Shaping a minibinder against an Okeania pentapeptide repeat-containing protein

Let's begin with a phenylalanine. It sits on a helix of our target, a pentapeptide repeat-containing protein from an unclassified Okeania, with an isoleucine beside it and lysines nearby. Facing it is a helical minibinder of 64 residues. Every structure and binding outcome I describe is a computational prediction, not a measured result.

Here is the target: MADKSIKSGTSKASNFVTGSVGGNVTASINKLPDSSEPNKPGIKEALTQLQKAIEADSNLTQKYKEKALKQLQSLAEAGKNPQGNQEIAEKAIIFLKGLFTGIPKTAKLIEQWEKLLPAIASFFGFEN

And here is the starting binder: NPPTLRELLKRAAERFMRMVEEDPKLLAYAESEDPDADALISEEFETAYFGAKAYAKELAEDQQ

The two are predicted to dock like this:
Amino acid sequence: MADKSIKSGTSKASNFVTGSVGGNVTASINKLPDSSEPNKPGIKEALTQLQKAIEADSNLTQKYKEKALKQLQSLAEAGKNPQGNQEIAEKAIIFLKGLFTGIPKTAKLIEQWEKLLPAIASFFGFEN
Amino acid sequence: NPPTLRELLKRAAERFMRMVEEDPKLLAYAESEDPDADALISEEFETAYFGAKAYAKELAEDQQ
């Protein structure tokens, strides 16, 4: 007789992650310096490639893509003063590395992340 | 000497464990059926949590 109404509350936060957050990330990256060495990718190119890989990934949920892009934006903003913003960059790198732990190693995002992370860390003064 | 990435991840893991031991709100997040539960967890808790995941993965890979 106990009528236990199980309320199936489906909450869908339909955010346009690639539309709004992606645009903010692109704007922040575009303010960063170009590489001063023509045979070396700079921070701007590294973060651009990472943004594209996050946006194209099929393993992350939309919520996790949004979280990743927000951290990438923080990383791009920190890049305006890499010596002064190491703590911000540290937090973003820690977050992204953890967020990506569950993604298969064959995913393009993981391939790009592993390729780009040493350059990003070096730009901010972290040892690999 | 500048910190290594592994050292930073270890610090985040240790911070996360302290937060879990001292703040039952993180446990409530894990048990919540509230669809807004992600908005309740602080950014610092999320960073520490994700750092702990990365550190654990590195330890597991070193043992292979």

That phenylalanine is the target's F95, and its neighbour is I94. The binder reaches this patch with its first and fourth helices. In each round we make one or two changes to the best binder so far, which I'll call the parent.

We start with P3E and F50S. For this variant, we'd expect binding to be far weaker than the parent's. P3, in the binder's opening loop, rests on the target's F126 and shares a backbone hydrogen bond with its E127. F50, on helix 4, covers the target's F95, G98 and L99. After the changes, the model cannot place the binder with confidence. Serine is probably too small and polar to replace the ring, but either change could be responsible.

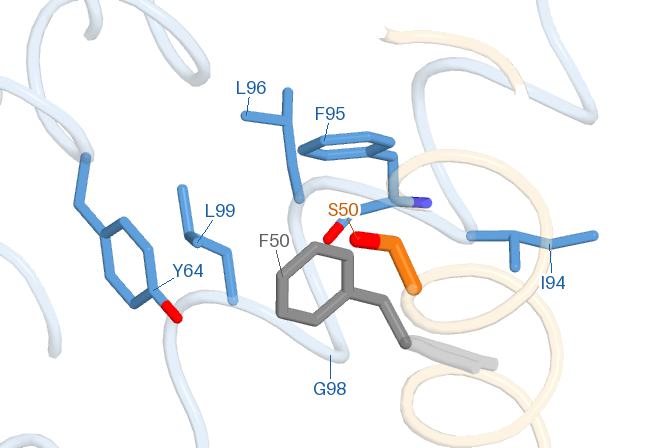
F50S laid onto the parent's pose, with the old side chain gray, the new one orange, and target residues including F95, G98 and L99 blue. Here and below, any dashes link polar atoms that lie close in one sampled model; the text follows the consensus of the predictions, so the two can differ.

Next is L9E, on helix 1. Binding after this change is predicted to be better than the parent's. The leucine lies against the target's I94 and K97. Glutamate keeps both contacts and adds a salt bridge to K97, which may explain the gain in this setting. Elsewhere, the binder's D38 reaches the target's K67 and F50 meets the target's Y64, while the binder's A12 leaves I94. We carry L9E forward.

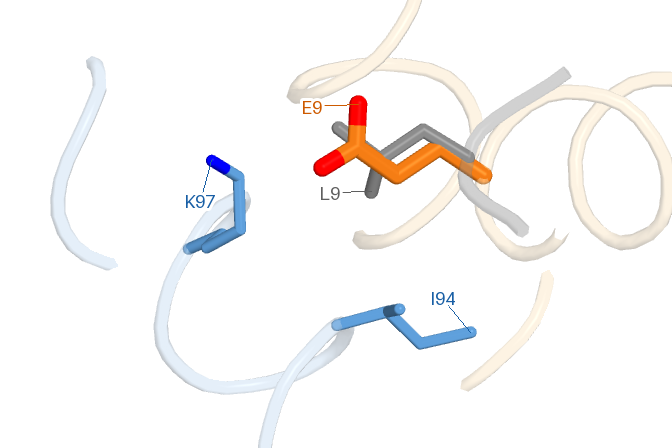
L9E beside the target's I94 and K97.

Now take K25E and Y29L, both on helix 2. This variant is predicted to bind the target about as well as the parent. Neither position has a lasting contact with the target, before or after, which is presumably why reversing a charge and removing a ring matter so little. The parent stays.

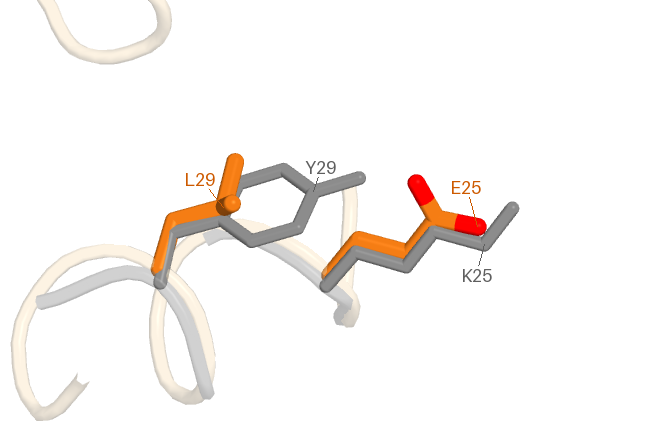
K25E and Y29L, with no target residue close enough to draw.

Then come E21K, on helix 1, and D23N, in the following loop. Here we'd expect binding on par with the parent's. The binder becomes less negative, but old and new side chains alike make no steady contact with the target. Neither change is kept.

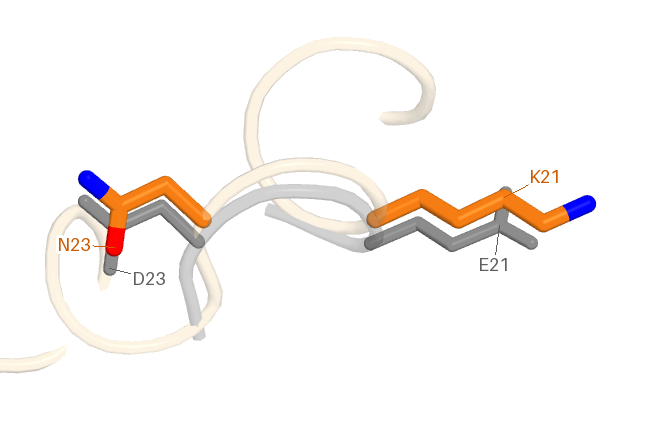
E21K and D23N, with no target residue within drawing range.

The next round pairs L8I with E9L. Binding after these changes is computed to be far worse than the parent's. The binder's L8 sits against the target's E90 and F126, and the binder's E9 pairs with the target's K97; the variant has no reliable pose. Since the starting design docks with leucine at position 9, suspicion falls on L8I. Isoleucine branches closer to the backbone and may fit badly, though we haven't seen that change alone.

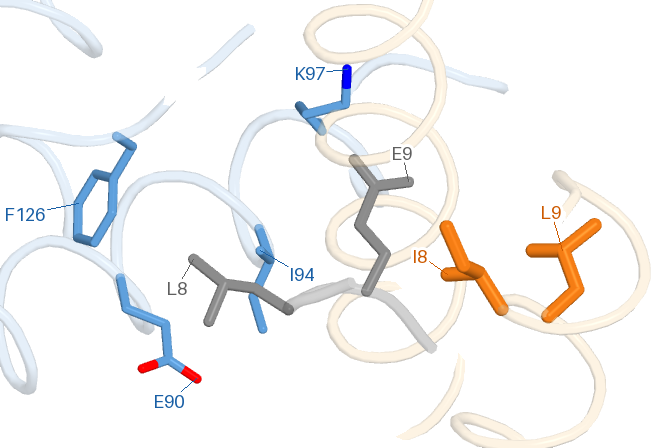
L8I and E9L laid onto the parent's pose, near the target's E90, I94, K97 and F126.

On helix 4, we try E46R. This variant is modelled to bind the target worse. The glutamate touches the target's F95 and forms a salt bridge with its K67. Arginine still reaches F95 but loses the lysine, so the likely cost is putting a positive charge where the target offers a partner for a negative one.

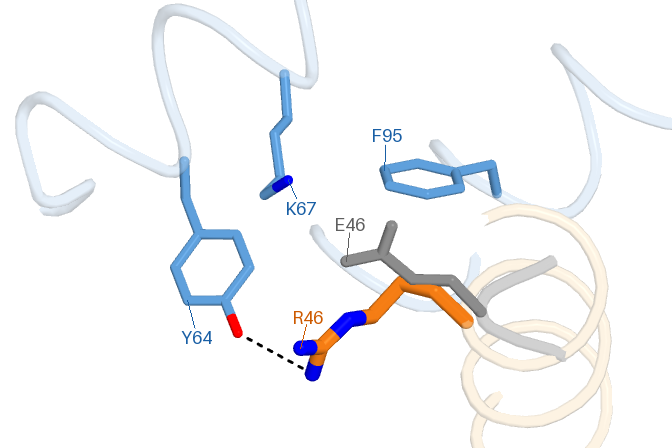
E46R with the target's Y64, K67 and F95.

Back on helix 1, consider L8K. We'd expect weaker binding than the parent's. The lysine forms a salt bridge with the target's E90 but gives up the leucine's contact with F126. Some contacts appear elsewhere, yet the binder's P2 and P3 also come away from the target's F126 and E127. My reading is that leucine helps hold that target loop, and a new charge pair doesn't make up for it.

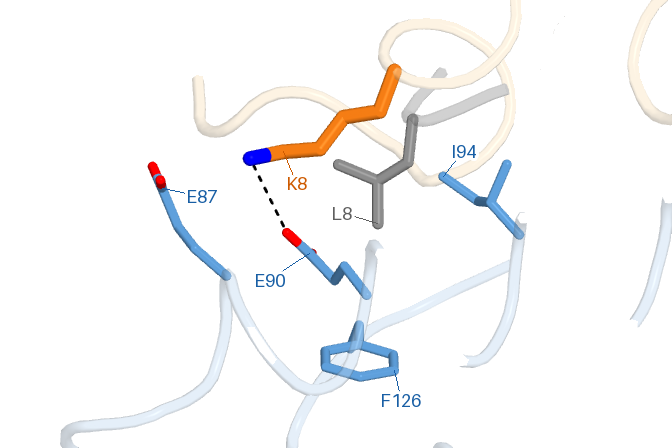
L8K among the target's E87, E90, I94 and F126.

Now we combine D38Q, on helix 3, with F50Q. Predicted binding is far worse than the parent's. D38 pairs with the target's K63 and K67, while F50 nestles among its Y64, F95, G98 and L99. With two glutamines, no convincing arrangement emerges. We have removed a charge and an aromatic ring at once, and this round can't divide the blame.

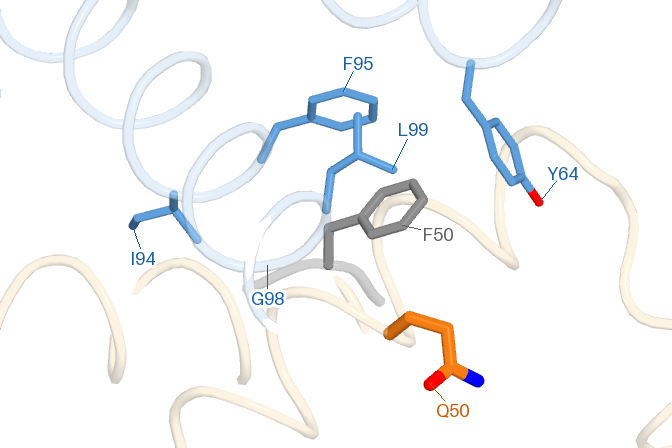
F50Q with the target's Y64, I94, F95, G98 and L99.

What about G51D, on helix 4? This variant is predicted to bind the target far worse. The glycine only grazes the target's I94, yet with aspartate the model finds no dependable pose. Glycine probably leaves room for the helices to approach, whereas aspartate would push bulk and charge against a nonpolar surface. A residue can matter for the space it leaves.

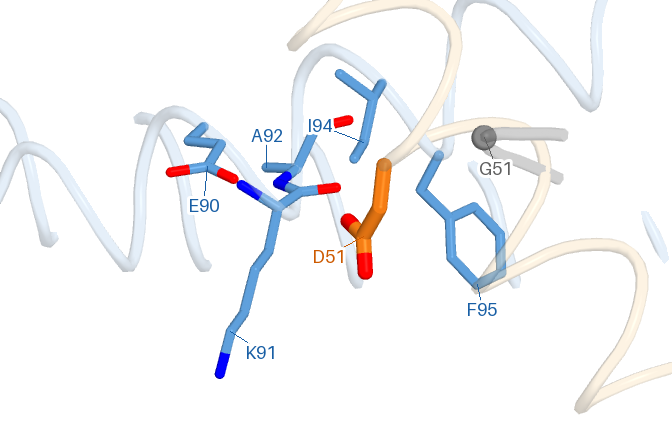
G51D laid onto the parent's pose, near target residues including K91, I94 and F95.

We move to R15T, on helix 1. For this variant, we'd expect binding much like the parent's. Arginine just brushes the target's E90 and I94, and threonine has no regular partner, so there seems little to lose. The binder's P2 and P3 also let go of the target's loop, which warns us that their release alone may not explain L8K. We keep the parent.

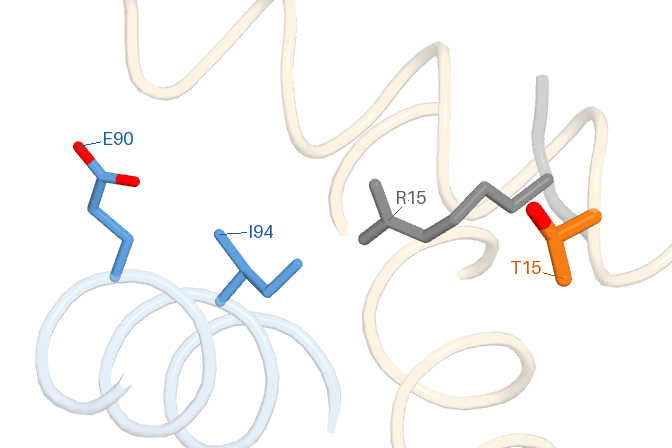
R15T near the target's E90 and I94.

Next, D38K. Binding after this charge reversal is computed to be on par with the parent's. The salt bridges to the target's K63 and K67 disappear, but the new lysine hydrogen-bonds to its Y64, and the binder's E43 finds the target's Q71. Those bonds may compensate, or the bridges may be worth little, as is common on wet surfaces. The change isn't kept.

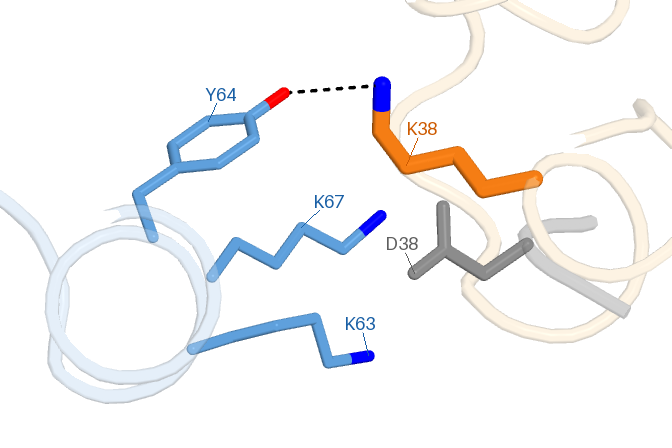
D38K with the target's K63, Y64 and K67.

On helix 4 again, we have T47I. This variant is predicted to bind the target better. Threonine lies against the target's K91 and I94; isoleucine keeps both and reaches F95 too. It has the same branching, with more hydrocarbon in place of the hydroxyl, which plausibly suits this oily patch. The hydrogen bond from the binder's E43 to the target's Q71 appears here as well. The parent now carries L9E and T47I.

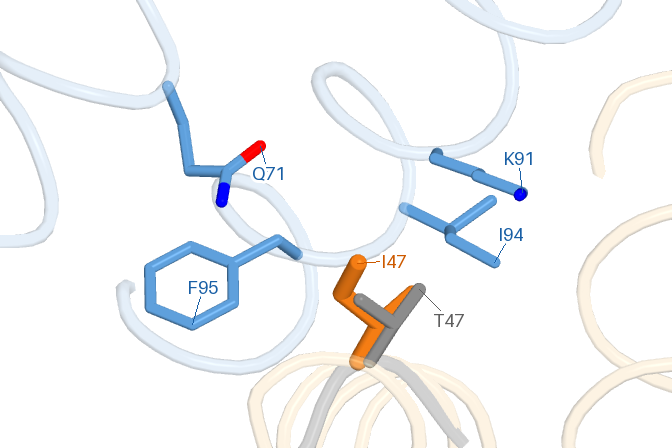
T47I with the target's Q71, K91, I94 and F95.

Next door is E46V. We'd expect this variant's binding to be weaker than the new parent's. Valine touches the target's F95 but loses the glutamate's contact and salt bridge with K67. Two very different replacements, arginine and valine, now share that loss, which suggests the charge pair matters.

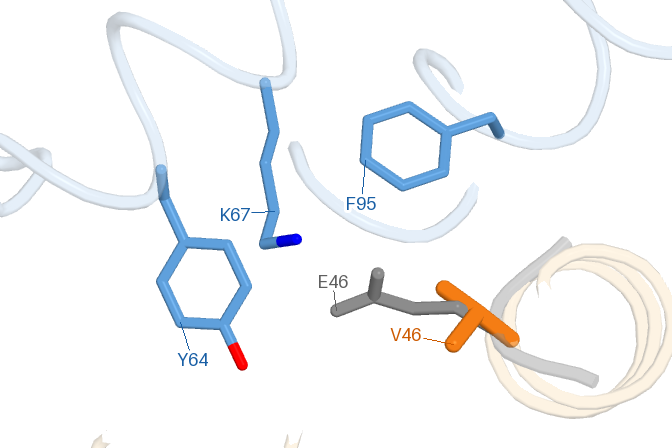
E46V with the target's Y64, K67 and F95.

At the start of helix 1, we try L5V. Modelled binding is on par with the parent's. Leucine touches the target's I93, L117, A121, F126 and N128, while valine retains only the backbone hydrogen bond to E127. The binder's R15 gains a salt bridge to the target's E90, but the contacts don't really explain why so much packing can go. Leucine stays.

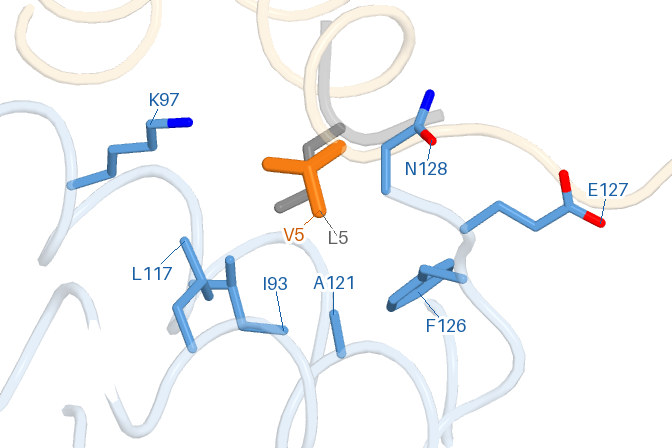
L5V with target residues including I93, L117, A121, F126 and E127.

In the opening loop, we come to P2R. This variant is predicted to bind about as well as the parent. Like proline, arginine leans on the target's E127, and it also touches G125 and hydrogen-bonds to that residue's backbone. Pinning down a flexible side chain may cost as much as the bond returns. The parent is unchanged.

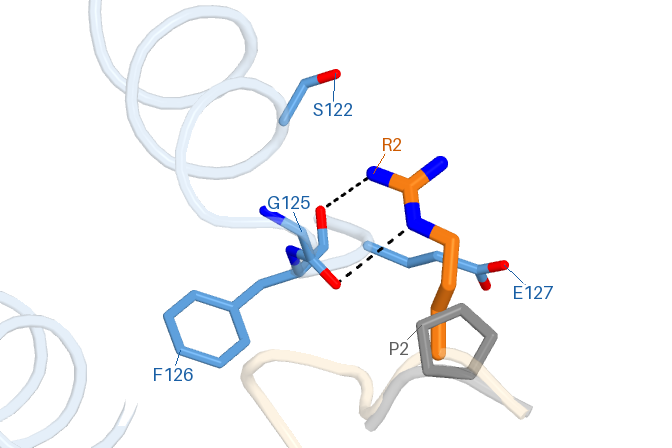
P2R with the target's S122, G125, F126 and E127.

Now E9L comes with A30P, in the loop after helix 2. For this pair, we'd expect stronger binding than the parent's. Leucine gives up the salt bridge to the target's K97 but still touches it, and both it and the binder's A12 regain the target's I94. Proline, like alanine, only skims the target's Y64, although the binder's neighbouring E31 gains a backbone hydrogen bond to that tyrosine. Proline may steady the loop, but we can't credit either change alone, and glutamate did beat leucine earlier. Both changes go forward.

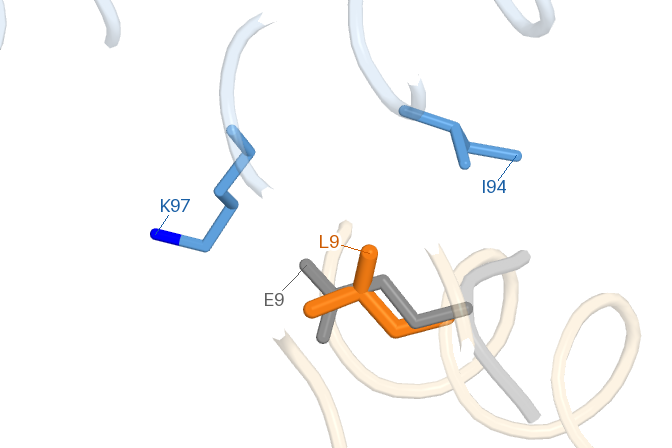
E9L beside the target's I94 and K97.

Then we take E43T with F50Q. Binding after these changes is predicted to be worse than the parent's. Threonine loses the hydrogen bond to the target's Q71. Glutamine stays against the target's F95 and G98 and bonds to the backbone of L99, but lacks the ring's packing against Y64 and L99. The binder's E31 loses its bond to Y64 too. This fits a preference for phenylalanine, though E43T may contribute.

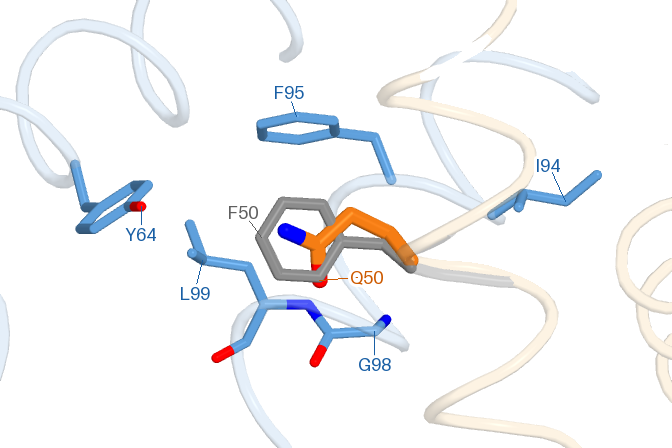
F50Q among the target's Y64, I94, F95, G98 and L99.

We turn to I47R. This variant is computed to bind the target far worse. Arginine still touches the target's K91 and F95, but it loses I94 and brings its positive charge close to K91. The binder's P3 also leaves the target's loop, and the binder's L5 slips off the target's A121. Repulsion and a poorer nonpolar fit are the likely causes, and isoleucine stays.

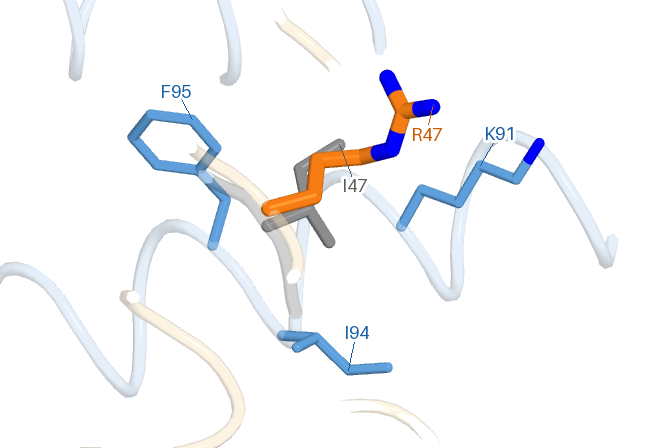
I47R with the target's K91, I94 and F95.

So the best design overall carries A30P and T47I, with position 9 back at its original leucine. It is predicted to bind far better than the starting design, and its modelled interface is confident.

Here is its sequence: NPPTLRELLKRAAERFMRMVEEDPKLLAYPESEDPDADALISEEFEIAYFGAKAYAKELAEDQQ

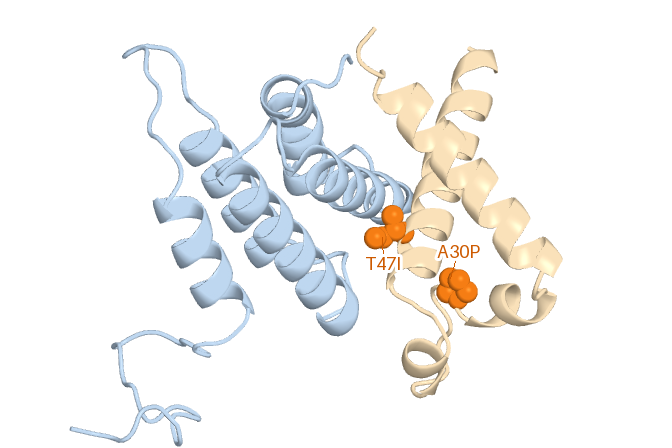
The whole final complex, with the target pale blue, the binder pale orange, and the side chains from A30P and T47I as orange spheres.

What does this target want from a binder? The predictions favor a close, nonpolar fit around its I94 and F95. On the binder's helix 4, that means isoleucine at 47, glycine at 51 and probably phenylalanine at 50, although that ring is never changed alone. On helix 1, they favor leucine at 8, against the target's F126. Position 9 can take leucine or glutamate depending on context, and the best design pairs the leucine with proline at 30.

Among the charges, the predictions most clearly favor the binder's E46 opposite the target's K67, while binder positions 2, 5, 15 and 38 tolerate the single changes we've seen. They argue against a positive charge at 8, 46 or 47, against losing the acid at 46, and probably against a polar residue at 50 or isoleucine at 8. And they favor keeping aspartate out of position 51, where the target seems to need room.